# Refining a Minibinder Against a DUF86 Protein

The target is a DUF86 domain-containing protein from Caldicellulosiruptor: MSGREVIIDKISKIMFRIKRIERFKYITFEDFKDNSNIQDVVAYNLLLIAQNLISLCNRIIAEKQFEVPENFEDIPEILANKKVISDASSVFIKKMIDLRNTIVYGYAQLDLNVAYDILKNDLNKLENVLKEIVDYLKI

The starting design is a 63-residue minibinder: MLTIEEAIKIVEEVAKKRGIKLTEKRIQQAKEEIEQEPEVLEALSNPGSSASMAIDDLIYFNN

Modelled complex:
Amino acid sequence: MSGREVIIDKISKIMFRIKRIERFKYITFEDFKDNSNIQDVVAYNLLLIAQNLISLCNRIIAEKQFEVPENFEDIPEILANKKVISDASSVFIKKMIDLRNTIVYGYAQLDLNVAYDILKNDLNKLENVLKEIVDYLKI
Amino acid sequence: MLTIEEAIKIVEEVAKKRGIKLTEKRIQQAKEEIEQEPEVLEALSNPGSSASMAIDDLIYFNN
């Protein structure tokens, strides 16, 4: 699979996961808080979005031979400095990395406020990150 | 690492415990989903919260 095909595949997987949780976009916080199955579905799909987004960004860094990141938080900064993504998109990716770390490291249950805010207000920001990457790579 | 058949068996067993019978069509859809994204099989293969979340998601969307 070529580098372009890998990148398109990761974008497709992220879009699949966005579409999967969009059905819950109009849920109230009270209903979200009271429904652990919906919390699990939303949290899991956001985790996969974050992991595929990190992988996508790392693939771009490798393909373009940018500096090697020391940690996950460096990844969006490198891409913003290289004008692959906007500064606003870099901040948003850091938010997704923070959510992923919360889920993976498990010190507390999912931060319901953060997951809910992303679900209600931030799915368009995620789509914009993907659009910026597509435009940069001319794919 | 689980095989896809082992992963589907786990999903079916959890669904059965909840009183949910997945149709053959729904089982095939879940199988295709697992085949298309390696992170799903990885999540199912490792114990912890990610495995239970992955199972919940697969059952939710294939019920």

The site is mostly helical. Target K13, R17, R20 and R23 form a basic patch, while target F24, V41, Y44 and L47 offer nonpolar surface, with the acidic D40 nearby. The binder meets the basic patch with E33 on helix 2, E37 in a loop and D57 on helix 4. That helix also sets M53 and A54 against target Y44, and Y60 and F61 against target V41.

All structures and binding effects described here are computed predictions rather than laboratory measurements. Each variant is built from the best design so far, called the template, and compared with it.

## The nonpolar face of helix 4

Provided S50V is present, the binder's hold on the target is predicted to tighten. The original serine on helix 4 only grazes target Y44, whereas valine rests against target L47. A small hydrophobic side chain probably suits this leucine better than a hydroxyl group does. S50V enters the template.

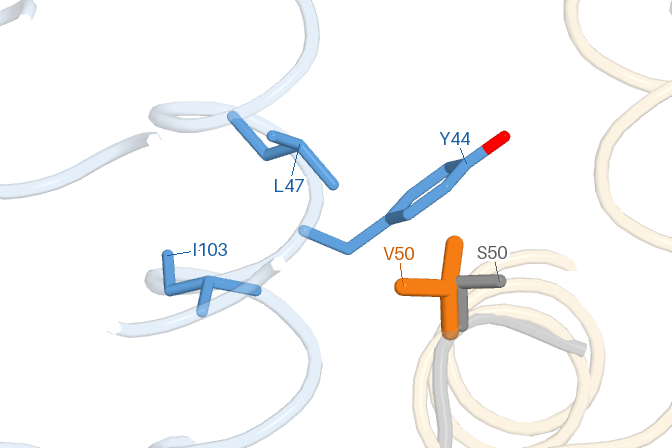
S50V beside target Y44, L47 and I103, with the old side chain gray, the new one orange and target residues blue. The close-ups each come from a single predicted structure, whose polar contacts are dashed; only those that persist from model to model count as bonds in the text.

Against the target, F61Y makes for a worse predicted binder. Near the end of helix 4, phenylalanine lies against target R20, R23, F24 and V41, but tyrosine keeps only the arginines. Binder Y60 also leaves target F24 and V41 and hydrogen-bonds to target N37. The added hydroxyl seems to draw both rings off the nonpolar surface, and the template keeps F61.

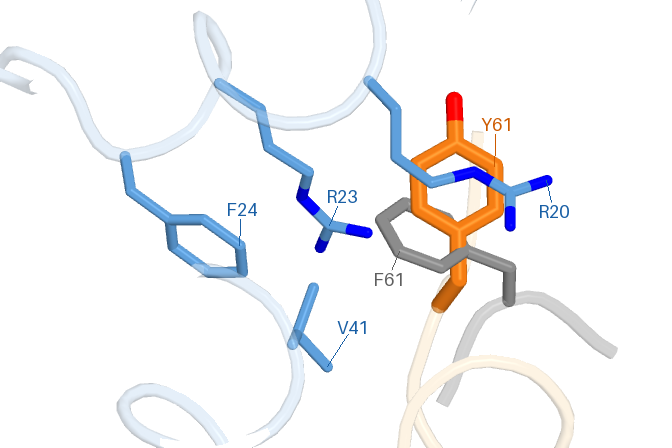
F61Y with target R20, R23, F24 and V41.

The M53F variant looks, in the model, like a worse binder than the template. Methionine, midway along helix 4, contacts target D40 and Y44, and phenylalanine adds target A43 and I103. These contacts do not explain the decline, though a rigid ring may fit less comfortably than a flexible chain. M53 stays.

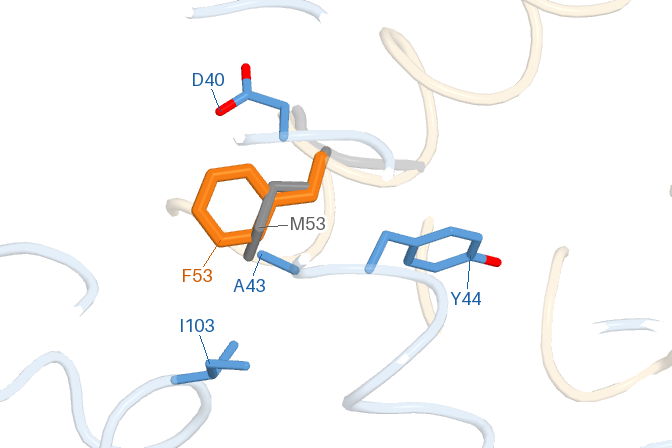
M53F among target D40, A43, Y44 and I103.

## Helix 3 and the start of helix 4

With E39I/V40W present, the binder's hold is expected to loosen greatly. On helix 3, position 39 trades a salt bridge with target K13 for packing against target L47 and Q51. Position 40, which only skims target R17 and Y44 as valine, meets target L48 as tryptophan. Either the lost charge or the added bulk could be responsible, and neither replacement is kept.

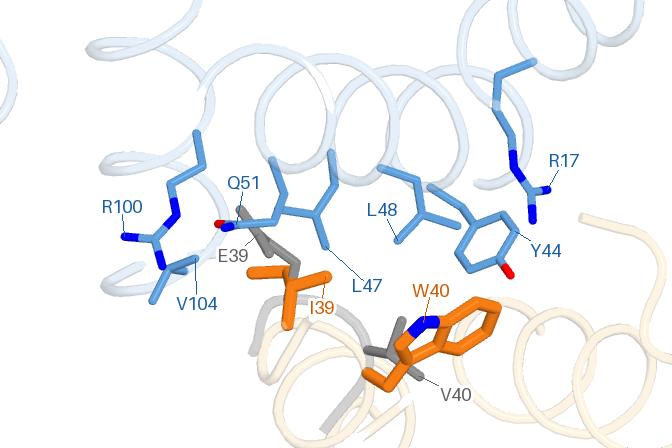
E39I/V40W, with the old binder laid onto the new pose, near target R17, Y44, L47, L48 and Q51.

Against the target, E39D/S49R makes for a better binder in the model. Aspartate 39 gives up the salt bridge to target K13 and lightly touches target Y44, L48, Q51 and N52. On helix 4, serine 49 brushes only target I103, while arginine also brushes target T102 and loop residues G106, A108, Q109 and L110. Elsewhere, binder A43 gains contact with target Y44, and binder M53 with target A43. This variant cannot divide the credit between the replacements, and both join S50V in the template.

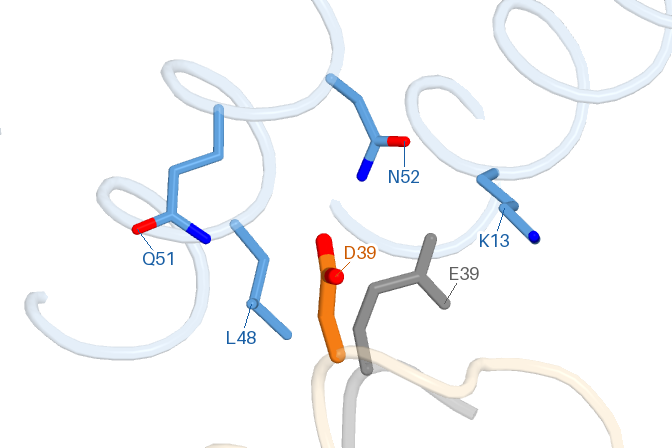
E39D with target K13, L48, Q51 and N52.

## Helix 4 and its neighbors around target R20 and D40

On this updated template, the F61Y variant again looks like a worse predicted binder. Tyrosine only grazes target R20 and R23, and both it and binder Y60 lose target F24 and V41. New contacts, including a backbone hydrogen bond between binder Q36 and target K13, apparently fail to compensate. F61 remains.

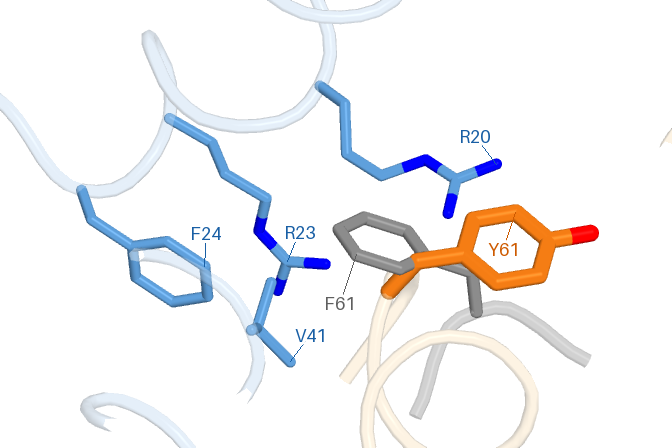
F61Y beside target R20, R23, F24 and V41.

Provided A43P/D56N is present, the modelled hold loosens sharply. Asparagine 56 turns a like-charge encounter with target D40 into a hydrogen bond, which seems favorable. However, proline 43 retains little of alanine's contact with target Y44, and binder V50, M53 and Y60 each lose some packing. Proline lacks a backbone amide hydrogen and may distort helix 3, but its effect is not isolated. The pair is dropped.

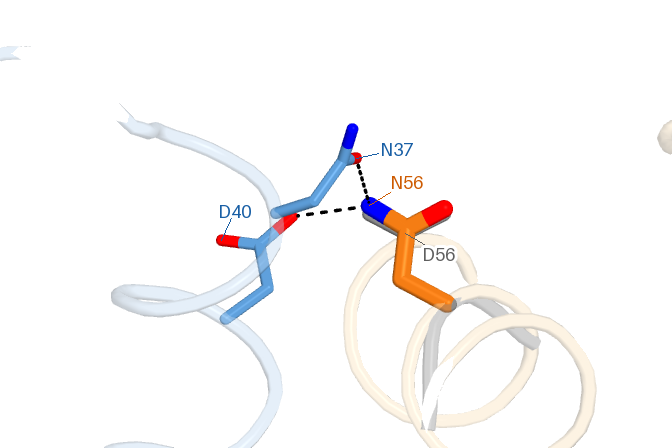
D56N with target N37 and D40.

Against the target, E33D/R49L makes for a far worse predicted binder. In the template, E33 forms a salt bridge with target R20, and R49 skims the target loop around Q109. Aspartate has a shorter reach and leucine has no charge, but the variant cannot be placed reliably on the target, so its contacts are unknown. Neither replacement is retained.

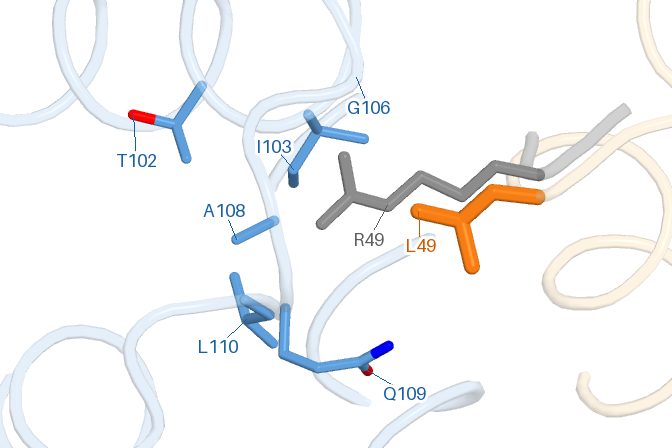
R49L with target T102, I103, G106, A108, Q109 and L110.

The D56Q/F61A variant looks like a worse binder than the template in the prediction. Glutamine 56 hydrogen-bonds to target D40 and leans on target N37. Alanine 61 contacts only target R20, giving up the ring's packing against target R23, F24 and V41. That loss may outweigh any benefit at position 56, although the two effects cannot be separated. The template is unchanged.

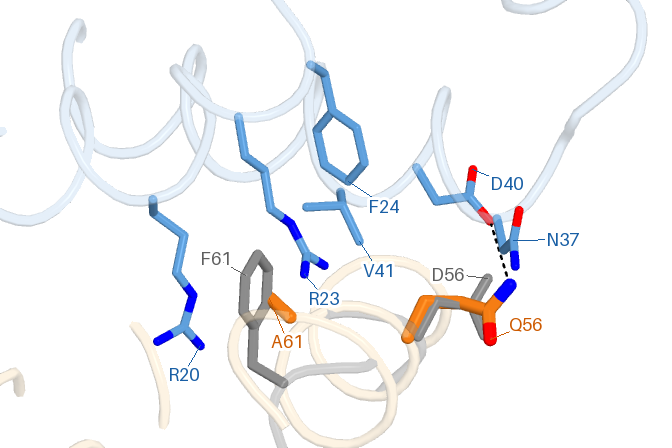
D56Q/F61A among target R20, R23, F24, N37, D40 and V41.

Once M53E is present, the binder's hold is predicted to loosen greatly. In the current template, methionine fits against target D40, A43, Y44 and I103. Glutamate loses target A43 and I103 and brings a negative charge close to target D40. Repulsion and lost nonpolar contact probably both contribute, and methionine stays.

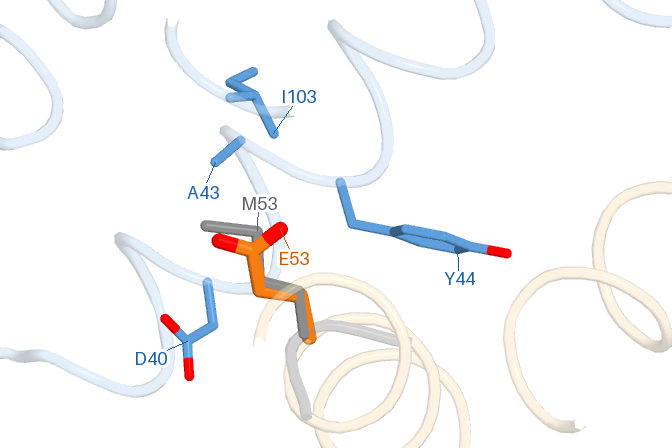
M53E beside target D40, A43, Y44 and I103.

Against the target, D57Y makes for a much worse computed binder. Aspartate 57 forms salt bridges with target R17 and R20, hydrogen-bonds to target N45 and touches target Y44. Tyrosine packs more broadly and still hydrogen-bonds to both arginines, but it is neutral. The extra packing appears to be a poor substitute for charge pairing, and D57 is kept.

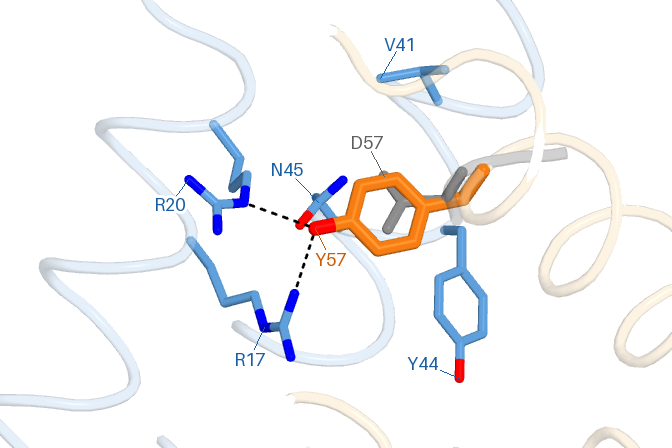
D57Y with target R17, R20, V41, Y44 and N45.

The R49L variant, as modelled, looks like a far worse binder than the template. Arginine's light touches along the target from T102 to L110 disappear, and leucine finds no stable partner. Such faint contacts hardly explain so large an effect, though arginine's reach or charge may matter. This replacement alone could account for the E33D/R49L result, which leaves the effect of E33D unknown. R49 stays.

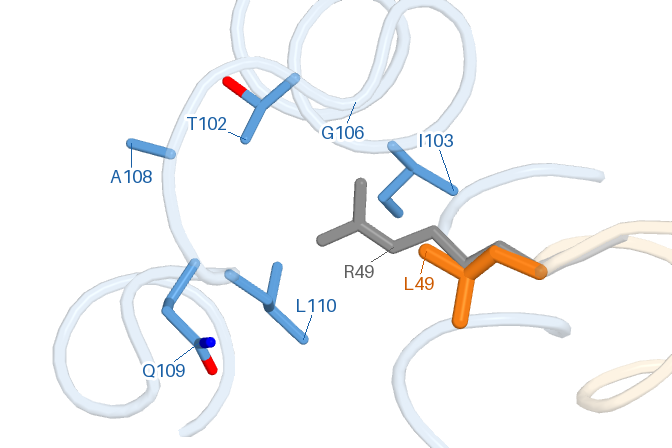
R49L near target T102, I103, G106, A108, Q109 and L110.

Provided L44V/F61Y is present, the hold is expected to loosen. Binder position 44, on helix 3, makes no lasting target contact as either residue. Tyrosine 61 keeps only target R20, and binder Y60 once more leaves target F24 and V41. This resembles F61Y alone, so tyrosine is the likelier cause. The pair is set aside.

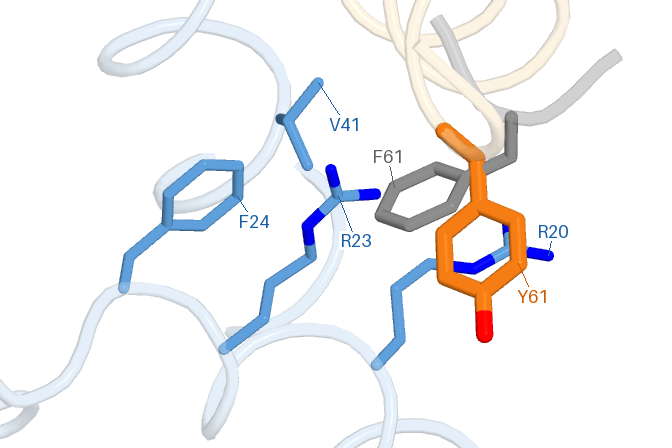
F61Y from the L44V/F61Y variant, with target R20, R23, F24 and V41.

## Around target R17 and Y44

Against the target, D57I makes for a far worse predicted binder. Isoleucine can reproduce neither aspartate's salt bridges to target R17 and R20 nor its hydrogen bond to target N45, and no dependable bound arrangement emerges. Together with D57Y, this suggests that the carboxylate is what counts here. The template retains it.

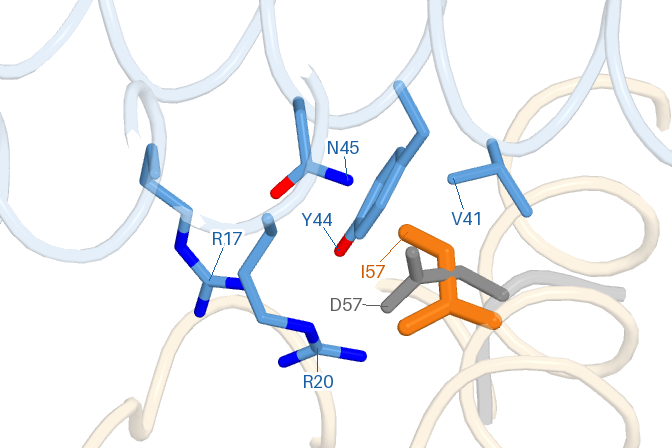
D57I beside target R17, R20, V41, Y44 and N45.

The E37S/A54R variant looks, by computation, like a much worse binder than the template. From its loop, binder E37 touches target K13, pairs with target R17 and hydrogen-bonds to target N52, while binder A54 sits against target Y44. Serine removes a charge, and arginine may crowd the tyrosine ring. Both explanations are tentative because the variant's placement is uncertain, and neither replacement is carried forward.

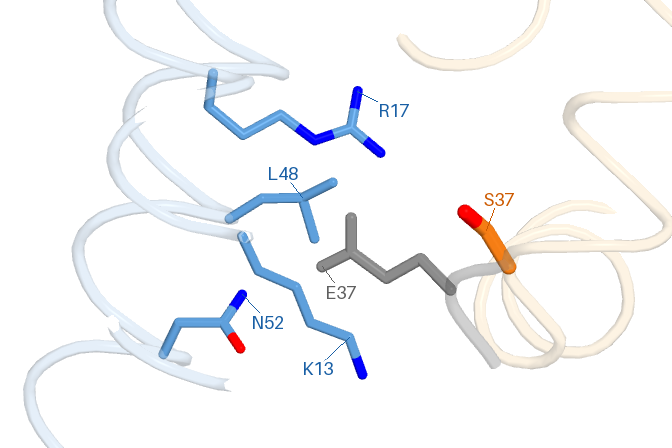
E37S with target K13, R17, L48 and N52.

With P38D/M53K present, the predicted hold loosens severely. Proline 38, at the start of helix 3, only brushes target K13 but may help set the backbone's shape. Lysine 53 could in principle pair with target D40, yet it brings a charge to where methionine meets target A43, Y44 and I103. The modelled complex is too uncertain to show which change matters, and the template stands.

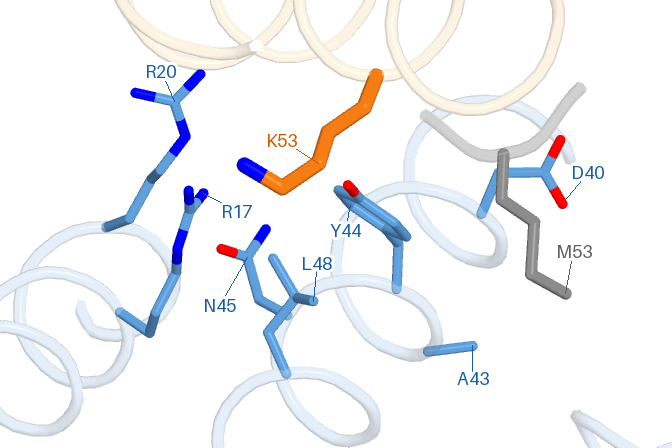
M53K, with the variant laid onto the earlier design's pose, near target D40, A43, Y44 and N45.

Against the target, E33L/V50M makes for a far worse binder in the prediction. Leucine 33 exchanges the salt bridge to target R20 for contact with target F16. The template's V50 touches both Y44 and L47 of the target, whereas methionine keeps only L47. Binder E37 also loses its hydrogen bond to target N52, and binder M53 and F61 shed some packing. Either replacement might unsettle the interface, and neither is adopted.

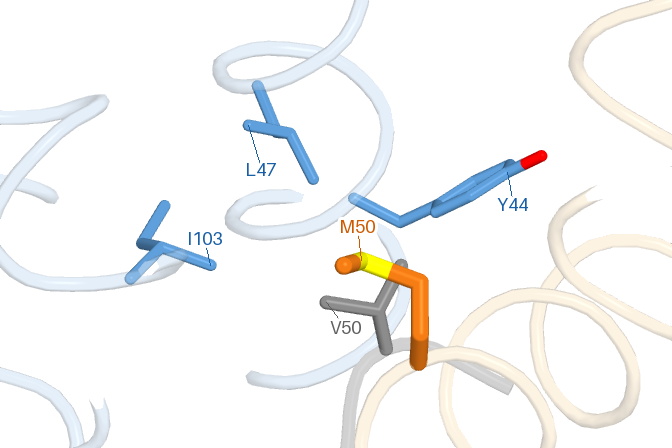
V50M with target Y44, L47 and I103.

## The interface as a whole

The best design carries E39D/S49R/S50V and is predicted to bind far better than the start, with a confidently modelled interface: MLTIEEAIKIVEEVAKKRGIKLTEKRIQQAKEEIEQEPDVLEALSNPGRVASMAIDDLIYFNN

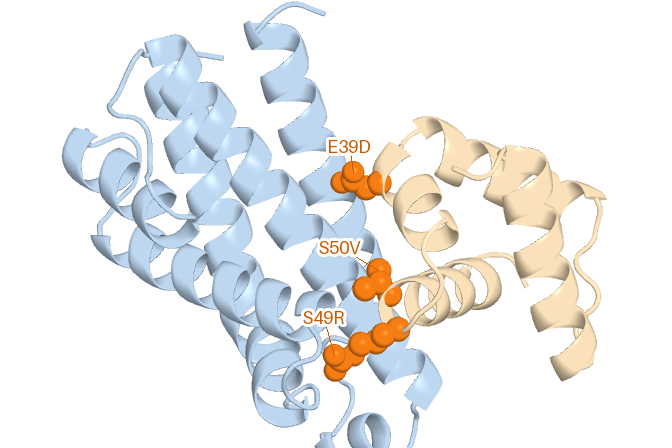
The final complex, with the target pale blue, the binder pale orange and side chains that differ from the start as orange spheres.

The predictions favor acidic side chains facing the target's basic patch. The clearest case is binder D57, which pairs with target R17 and R20. Binder E33 and E37 extend that network, although the evidence for them comes only from paired replacements.

Beside those charges, the predictions favor well-fitted nonpolar packing. Binder V50 meets target L47 and joins binder A43, M53 and A54 around target Y44, while binder Y60 and F61 cover target F24 and V41. At the edge of the site, arginine is strongly preferred to leucine at binder position 49, and it improves the model in combination with aspartate at 39.

The changes to avoid in the binder, according to these predictions, are an uncharged, bulky residue at 57, an acid or phenylalanine at 53, and tyrosine at 61. Neutralizing binder D56 opposite target D40 remains an open question, since it is never tried alone. Overall, the models favor keeping the central salt bridges, with a small hydrophobic side chain at 50, a flexible one at 53 and a plain aromatic ring at 61.